# Binder edits against an aspartyl protease

The target is an aspartyl protease from Bacteria candidate phyla.

Target sequence: MALTYLNMKVTNPTNGKRPVQRRMLVDSGAIFSVLPASVLGKLGIKPDSKQKFVLANGQEIEKEVGEARFIWKDRARTAPVVFGDEDVYLIGATTLENMGLILDPINRRLEKLPMLL

Starting minibinder sequence: SIDYENITPEEVARYYRQLTIRDAKRILKVLARKVKKVKDKKLRKKLKRAVRDIKEMMKKHGPGEPVNWIIVSRLYVLIRAVREAQ

Computed backbone of the complex, before any changes:
């Protein structure tokens, strides 16, 4: 399967700072999105917890987690974000779900999910 | 009880929180069978690759594990594509 990237705007959910836009890799193995701690720090996003994560090789690691506002076109949602290493930009399953976005890898596009009750 | 034969893209998106990887595999088995009947050779190849890619994705998940949104998205798109190819 070809790697899928998308451009996502990210900002602080509480203070309205100007969003940064980053090219992010869609990662089916990631529950939460990941951005560099330095980028999140410049946005004024502070960690609010530490969580244990299990890597693909079974290894456990501990990472700080906070909340970021993710923006794509006219949709914006707050979702968990992991404070990650430099140059790591991943979009996790929870972020796309919160935004109601369907990833179509065949046509390499995002599309909005219709409202469902 | 899930009607794996006739599930729609909308139903997958609506009920995904109640779907396990086992359910997704059953849906995919139905889709694989329907893909074999697609007349357009180029489209059939594309859809067969899509089936294979979803199978690979699911290998790292246990059968009782809930589906995640990436798997839901893939099933949604594939079900729709197969329906339109009929």

All structures and effects on binding described here are computed predictions, not measurements.

1. The starting design is the first template, the best design so far on which edits are made. It has no reliable placement on the target, so its V77, in helix 4, has no assignable contacts. Can you tell whether V77E compromises predicted binding? It does, and the edit is dropped. The variant cannot be placed reliably either, so contacts offer no explanation.

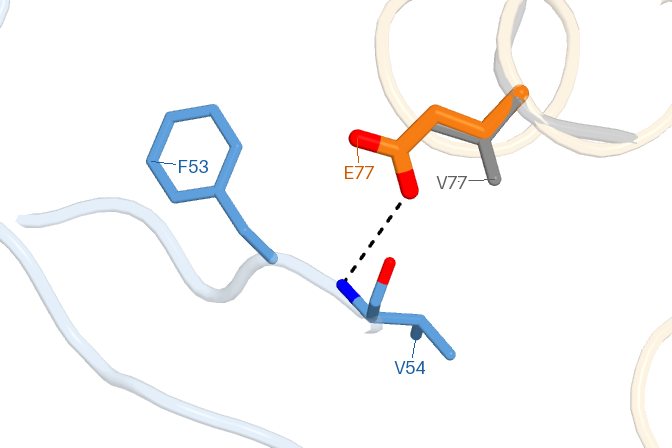
V77E is shown with target F53 and V54, the old binder laid onto the new pose (old side chain gray, new one orange, target residues blue). Here and below, any dashes link polar atoms that lie close in one sampled model; the text goes by what most predictions agree on, which may be fewer bonds.

2. Binder S73, also in helix 4, likewise has no defined partner. Does S73F impair modelled binding to the target? Yes, and the template stays as it is. The binder's position remains uncertain, which leaves the cause open.

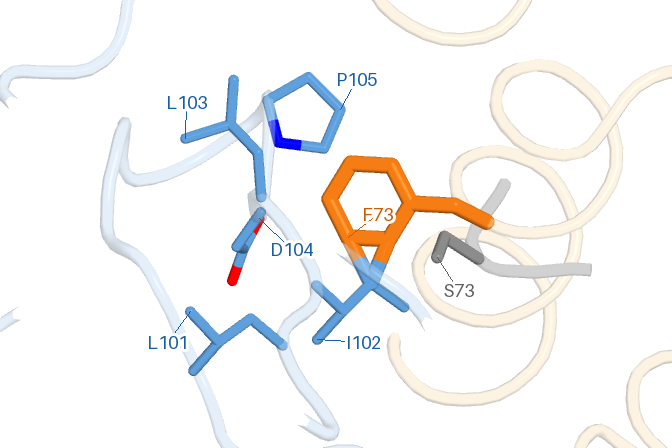
S73F is shown with target residues L101 to P105.

3. Binder A13 lies in helix 1, again without assignable contacts. Does the A13I variant show higher predicted affinity than the template? Yes, far higher, and it becomes the template. The binder now takes a defined position, with I13 against target L116. The larger hydrophobic side chain probably supplies an anchor that alanine is too short to provide.

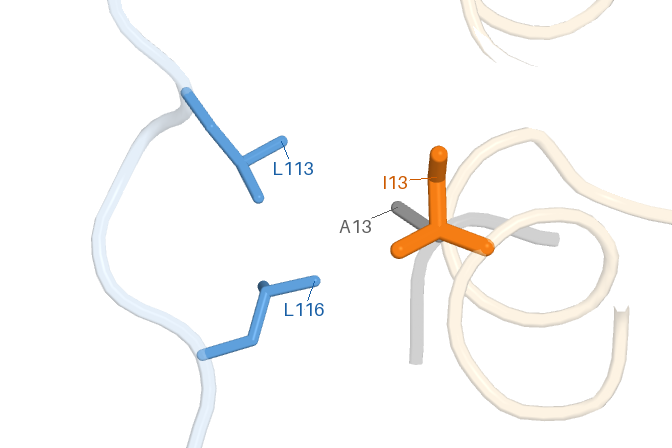
A13I is shown with target L113 and L116.

4. Binder L47, in helix 3, rests against target I106. Is L47M expected to compromise binding? No, it strengthens predicted binding and is carried forward. M47 still meets I106 and binder L78 joins it, while binder A50 loses I106 and binder I54 loses target P105. Flexible methionine may let the helices settle better around this target loop.

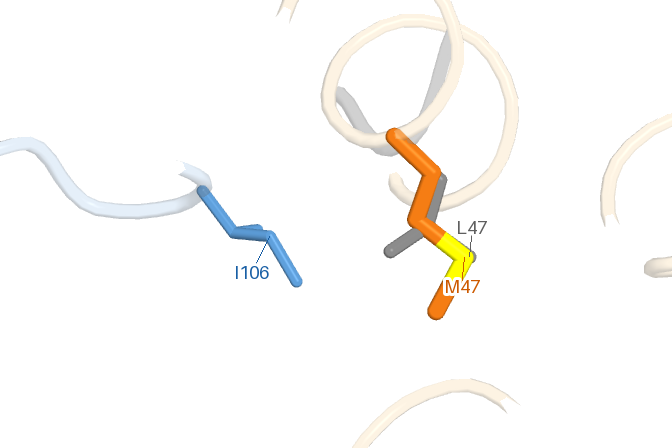
L47M is shown with target I106.

5. Binder D53, in helix 3, forms a salt bridge with target R108. Does D53I impair predicted binding? Yes, so D53 stays. I53 touches target A2 but cannot pair with a charge. Binder R49 also loses its contact with R108 and its hydrogen bond to the target I106 backbone, and binder E56 leaves target M1. The aspartate plausibly helps hold the two arginines close by offsetting their repulsion.

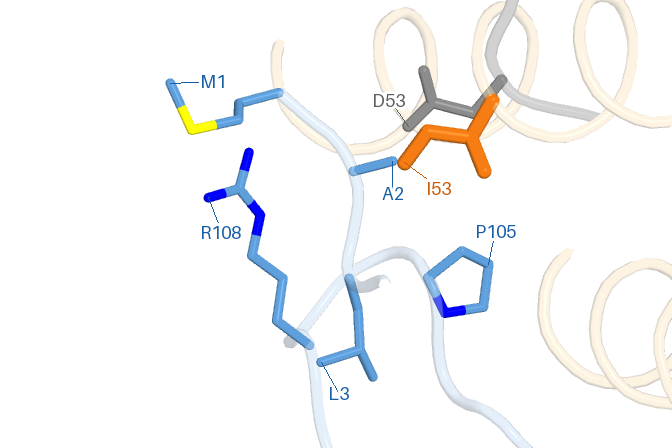
D53I is shown with target M1, A2, L3, P105 and R108.

6. In helix 4, binder I70 touches target V26, S28, A93 and L103, while binder V77 touches target D104 and P105. Do I70L and V77T together enhance computed affinity over the template? No, they diminish it, and neither is kept. L70 trades V26 and S28 for target D27, and T77 adds a hydrogen bond to the L103 backbone. Binder R74 gains a salt bridge to D27, but binder D53 loses its own to target R108. The new polar contacts may not repay these losses, though neither edit can be singled out.

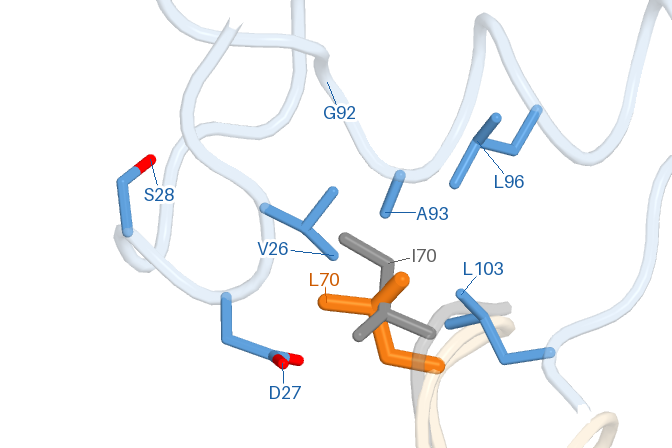
I70L is shown with target residues including V26, D27, S28, A93 and L103.

7. Binder W69, in helix 4, lies against target A93, L96, E97, I102 and L113 and hydrogen-bonds to the L101 backbone. Binder Y76 also touches I102. Can you tell whether W69Y with Y76I compromises modelled binding? It does, severely, and both are dropped. Y69 keeps the hydrogen bond but loses A93 and I102, I76 finds no lasting partner, and binder S73 loses its hydrogen bond to the target L103 backbone. Shrinking both side chains probably leaves this hydrophobic surface poorly covered.

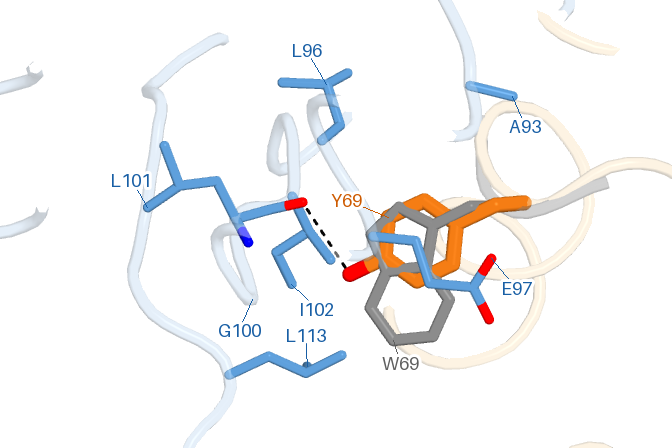
W69Y is shown with target residues including A93, L96, E97, L101, I102 and L113.

8. Binder Y76, in helix 4, has target I102 as its only partner. Does Y76F impair predicted binding? No, it is left about the same, and the template keeps tyrosine. F76 holds on to I102 and also reaches target P114, suggesting that the ring matters here and the hydroxyl adds little.

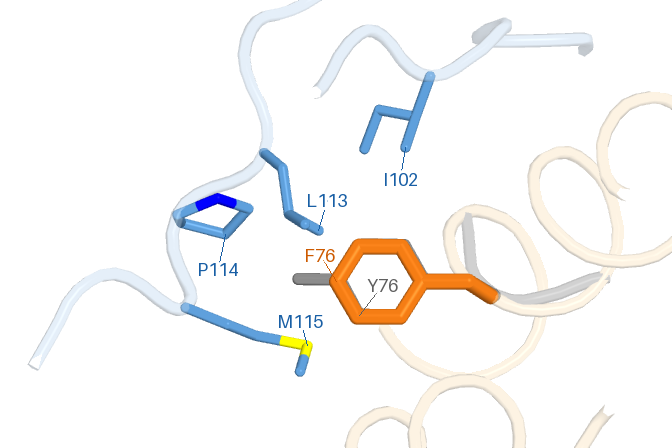
Y76F is shown with target I102, L113, P114 and M115.

9. In the current template, binder S73 touches target I102 and hydrogen-bonds to the L103 backbone. Does S73F enhance predicted affinity in this setting? No, it falls sharply, and serine stays. The binder can no longer be placed with confidence. Phenylalanine lacks the hydroxyl for that bond and is probably too bulky to sit so near the target strand.

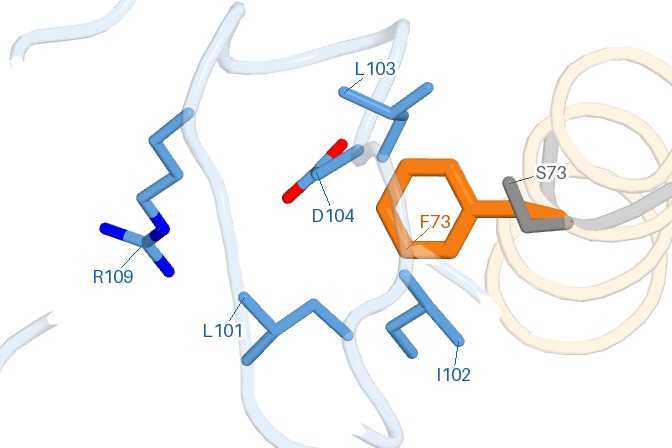
S73F is shown with target L101 to D104 and R109, the variant laid onto the template's pose.

10. Binder N68, in the loop before helix 4, hydrogen-bonds to the backbone of target S28 and touches A93. Is N68W predicted to compromise binding? Yes, heavily, and it is discarded. W68 makes no stable contact and the binder shifts, pulling its M47 and R49 off target I106. New contacts, such as binder P66 with target I31, apparently cannot make up for a small polar anchor.

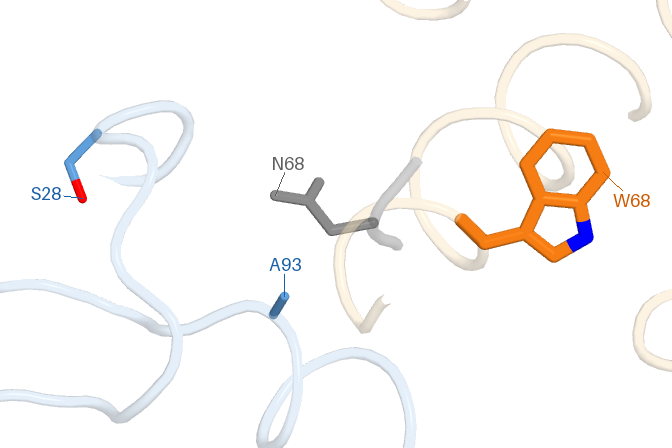
N68W is shown with target S28 and A93.

11. Binder D53 pairs with target R108, and binder W69 covers the patch around target L96 and I102. Do D53T and W69M together impair modelled binding? Yes, greatly, and the template is unchanged. No dependable complex emerges. Losing the charge, the broad indole ring or both could be responsible.

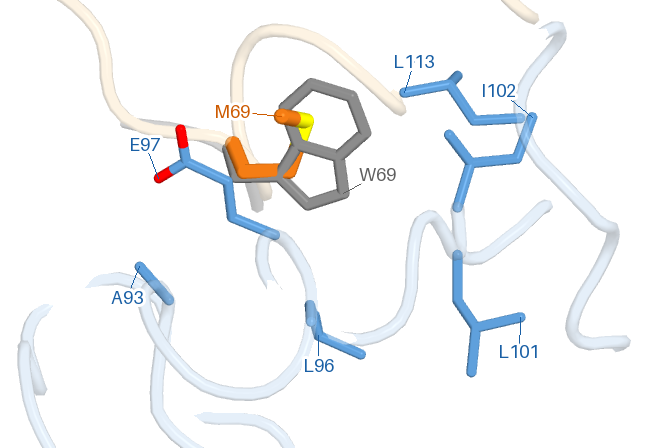
W69M is shown with target A93, L96, E97, L101, I102 and L113.

12. Binder K46, in helix 3, leans on target I106. Does the K46I variant show higher computed affinity than the template? No, far lower, so K46 remains. The variant has no trustworthy placement. Lysine's long, flexible chain may reach I106 where branched isoleucine cannot, but that contact hardly explains so large a drop.

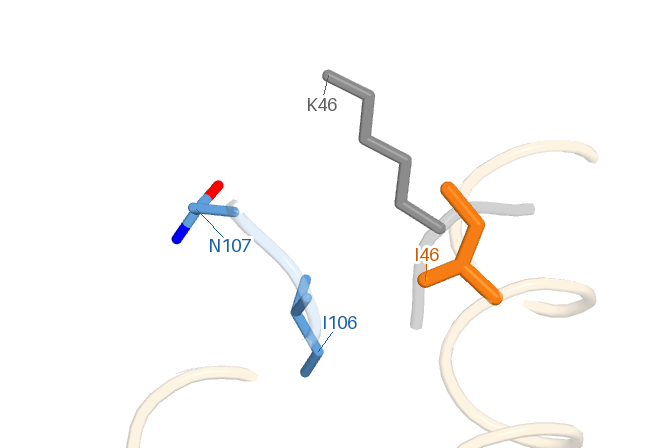
K46I is shown with target I106 and N107.

13. Binder A50, in helix 3, touches target P105, and binder R80, in helix 4, forms a salt bridge with target E111. Can you tell whether A50L with R80H compromises predicted binding? It does, by a wide margin, and neither is kept. L50 touches both P105 and I106, but binder M47 and R49 lose their hold on I106, and H80 has no steady partner. Crowding by leucine and the missing salt bridge are both plausible causes.

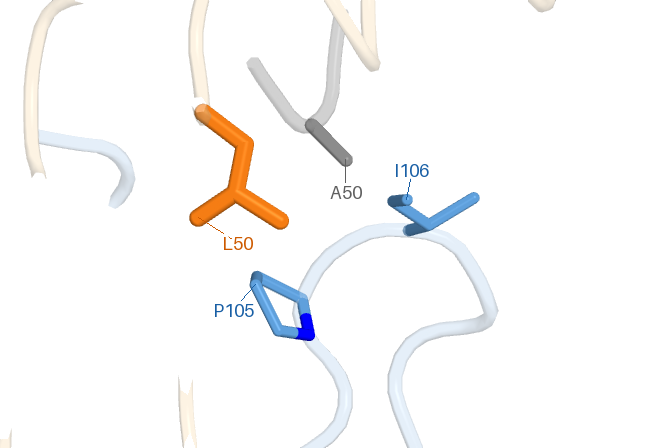
A50L is shown with target P105 and I106.

14. The ring of binder Y76 lies against target I102. Is Y76E expected to impair binding? Yes, severely, and it is dropped. E76 has no consistent contact and the binder moves, separating its H61 from target S28 and its I70 from target L103. Since phenylalanine is tolerated, the likely problem is a charge replacing a ring on a hydrophobic surface.

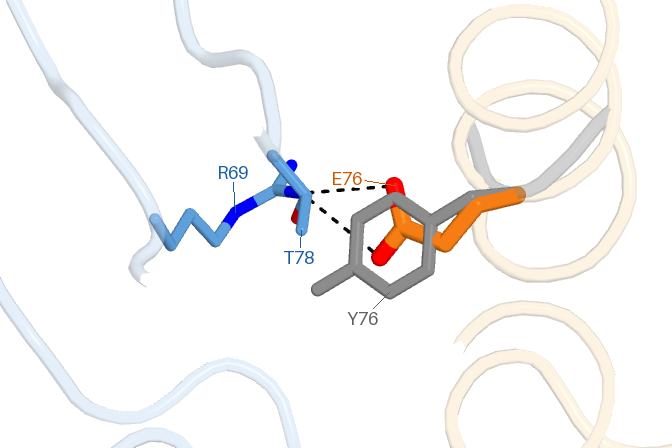
Y76E is shown with target R69 and T78, the old binder laid onto the new pose.

15. Binder S73 touches target I102 and bonds to the L103 backbone, while binder R80 pairs with target E111. Do S73Y and R80K enhance modelled affinity over the template? No, they greatly diminish it, and both are discarded. The binder's placement becomes uncertain. Lysine preserves the charge and tyrosine resembles the earlier phenylalanine, so bulk at position 73 is the likelier cause, although R80K is not tested alone.

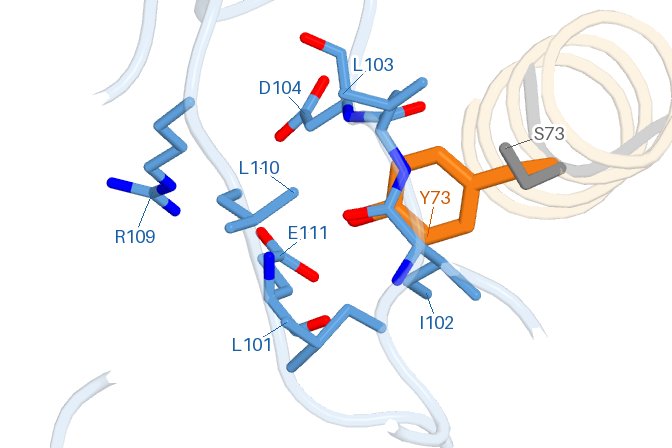
S73Y is shown with target L101 to D104 and R109 to E111, the variant laid onto the template's pose.

16. Binder A50 sits against target P105, and binder K60, in a loop, touches target S28 and forms a salt bridge with D27. Is A50R with K60E predicted to compromise binding? Yes, drastically, and the template stands. The complex has no reliable arrangement. Arginine may not fit beside P105, and glutamate may repel D27, but the effects cannot be separated.

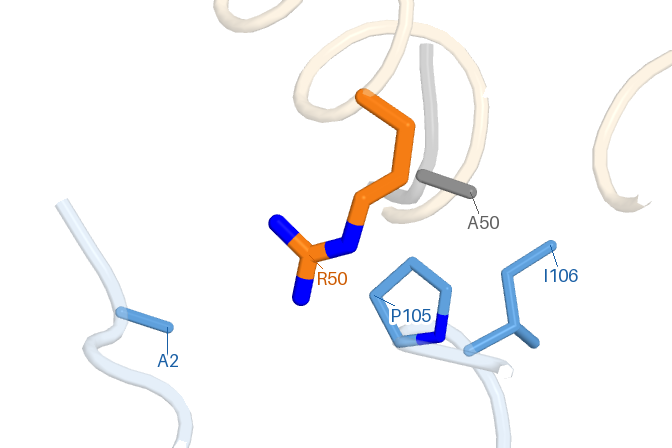
A50R is shown with target A2, P105 and I106.

17. Binder H61, in a loop, touches and hydrogen-bonds to target S28. Binder R74, in helix 4, hydrogen-bonds to target T4 and lies against L103 and P105. Do H61K and R74S impair predicted binding? No, they improve it, and both are kept. K61 only grazes S28, and S74 retains just P105. Binder I13 gains target L113 and binder A50 regains target I106, while binder I70 loses L103. The binder may seat itself better, but the contacts do not clearly explain the gain or assign it to either edit.

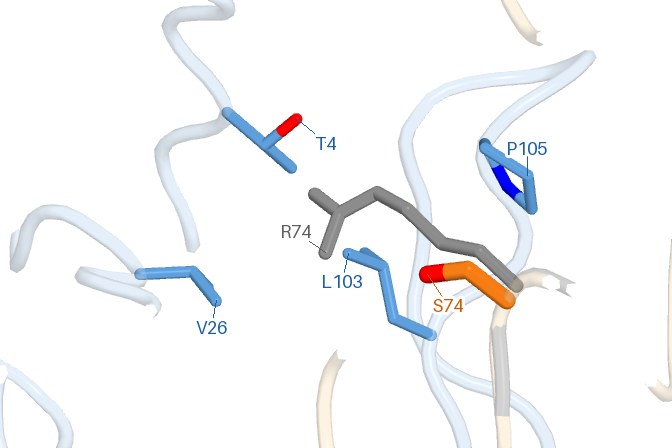
R74S is shown with target T4, V26, L103 and P105.

The best design overall carries A13I, L47M, H61K and R74S. It has a confidently modelled interface and is predicted to bind far better than the start.

Final sequence: SIDYENITPEEVIRYYRQLTIRDAKRILKVLARKVKKVKDKKLRKKMKRAVRDIKEMMKKKGPGEPVNWIIVSSLYVLIRAVREAQ

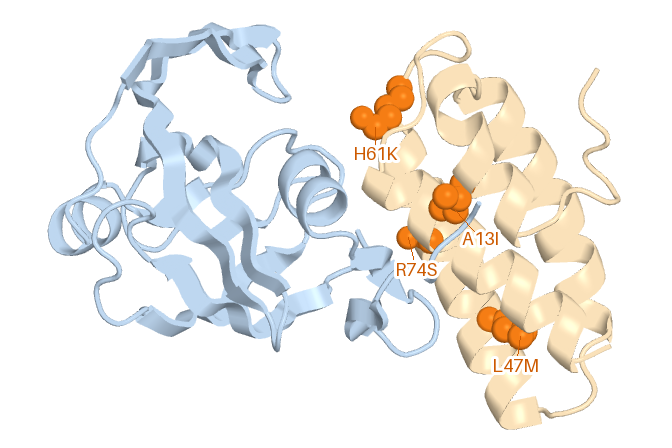
The final complex is shown with the target pale blue, the binder pale orange and the side chains that differ from the start as orange spheres.

The predictions favor a binder whose helix 4 fits closely along target L101 to P105. That means tryptophan at 69 over the patch around target L96 and I102, a small serine at 73 bonding to the target L103 backbone, and tyrosine or phenylalanine at 76. The nonpolar binder pair I70 and V77 fares better than leucine with threonine. On either side, the predictions favor isoleucine at 13 against target L113 and L116, and flexible K46 and M47 around target I106.

Polar contacts complete the modelled interface: binder N68 with the target S28 backbone, binder D53 with target R108, binder R80 with target E111, and binder Y16 and R17 with target E97. Binder K61 and S74 are supported only as a pair.

In the binder, the predictions argue against aromatic bulk at 68 or 73, glutamate at 76 or 77, and isoleucine at 46 or 53. Enlarging A50, shrinking W69 and replacing R80 also look unfavorable, though that evidence comes only from combined edits.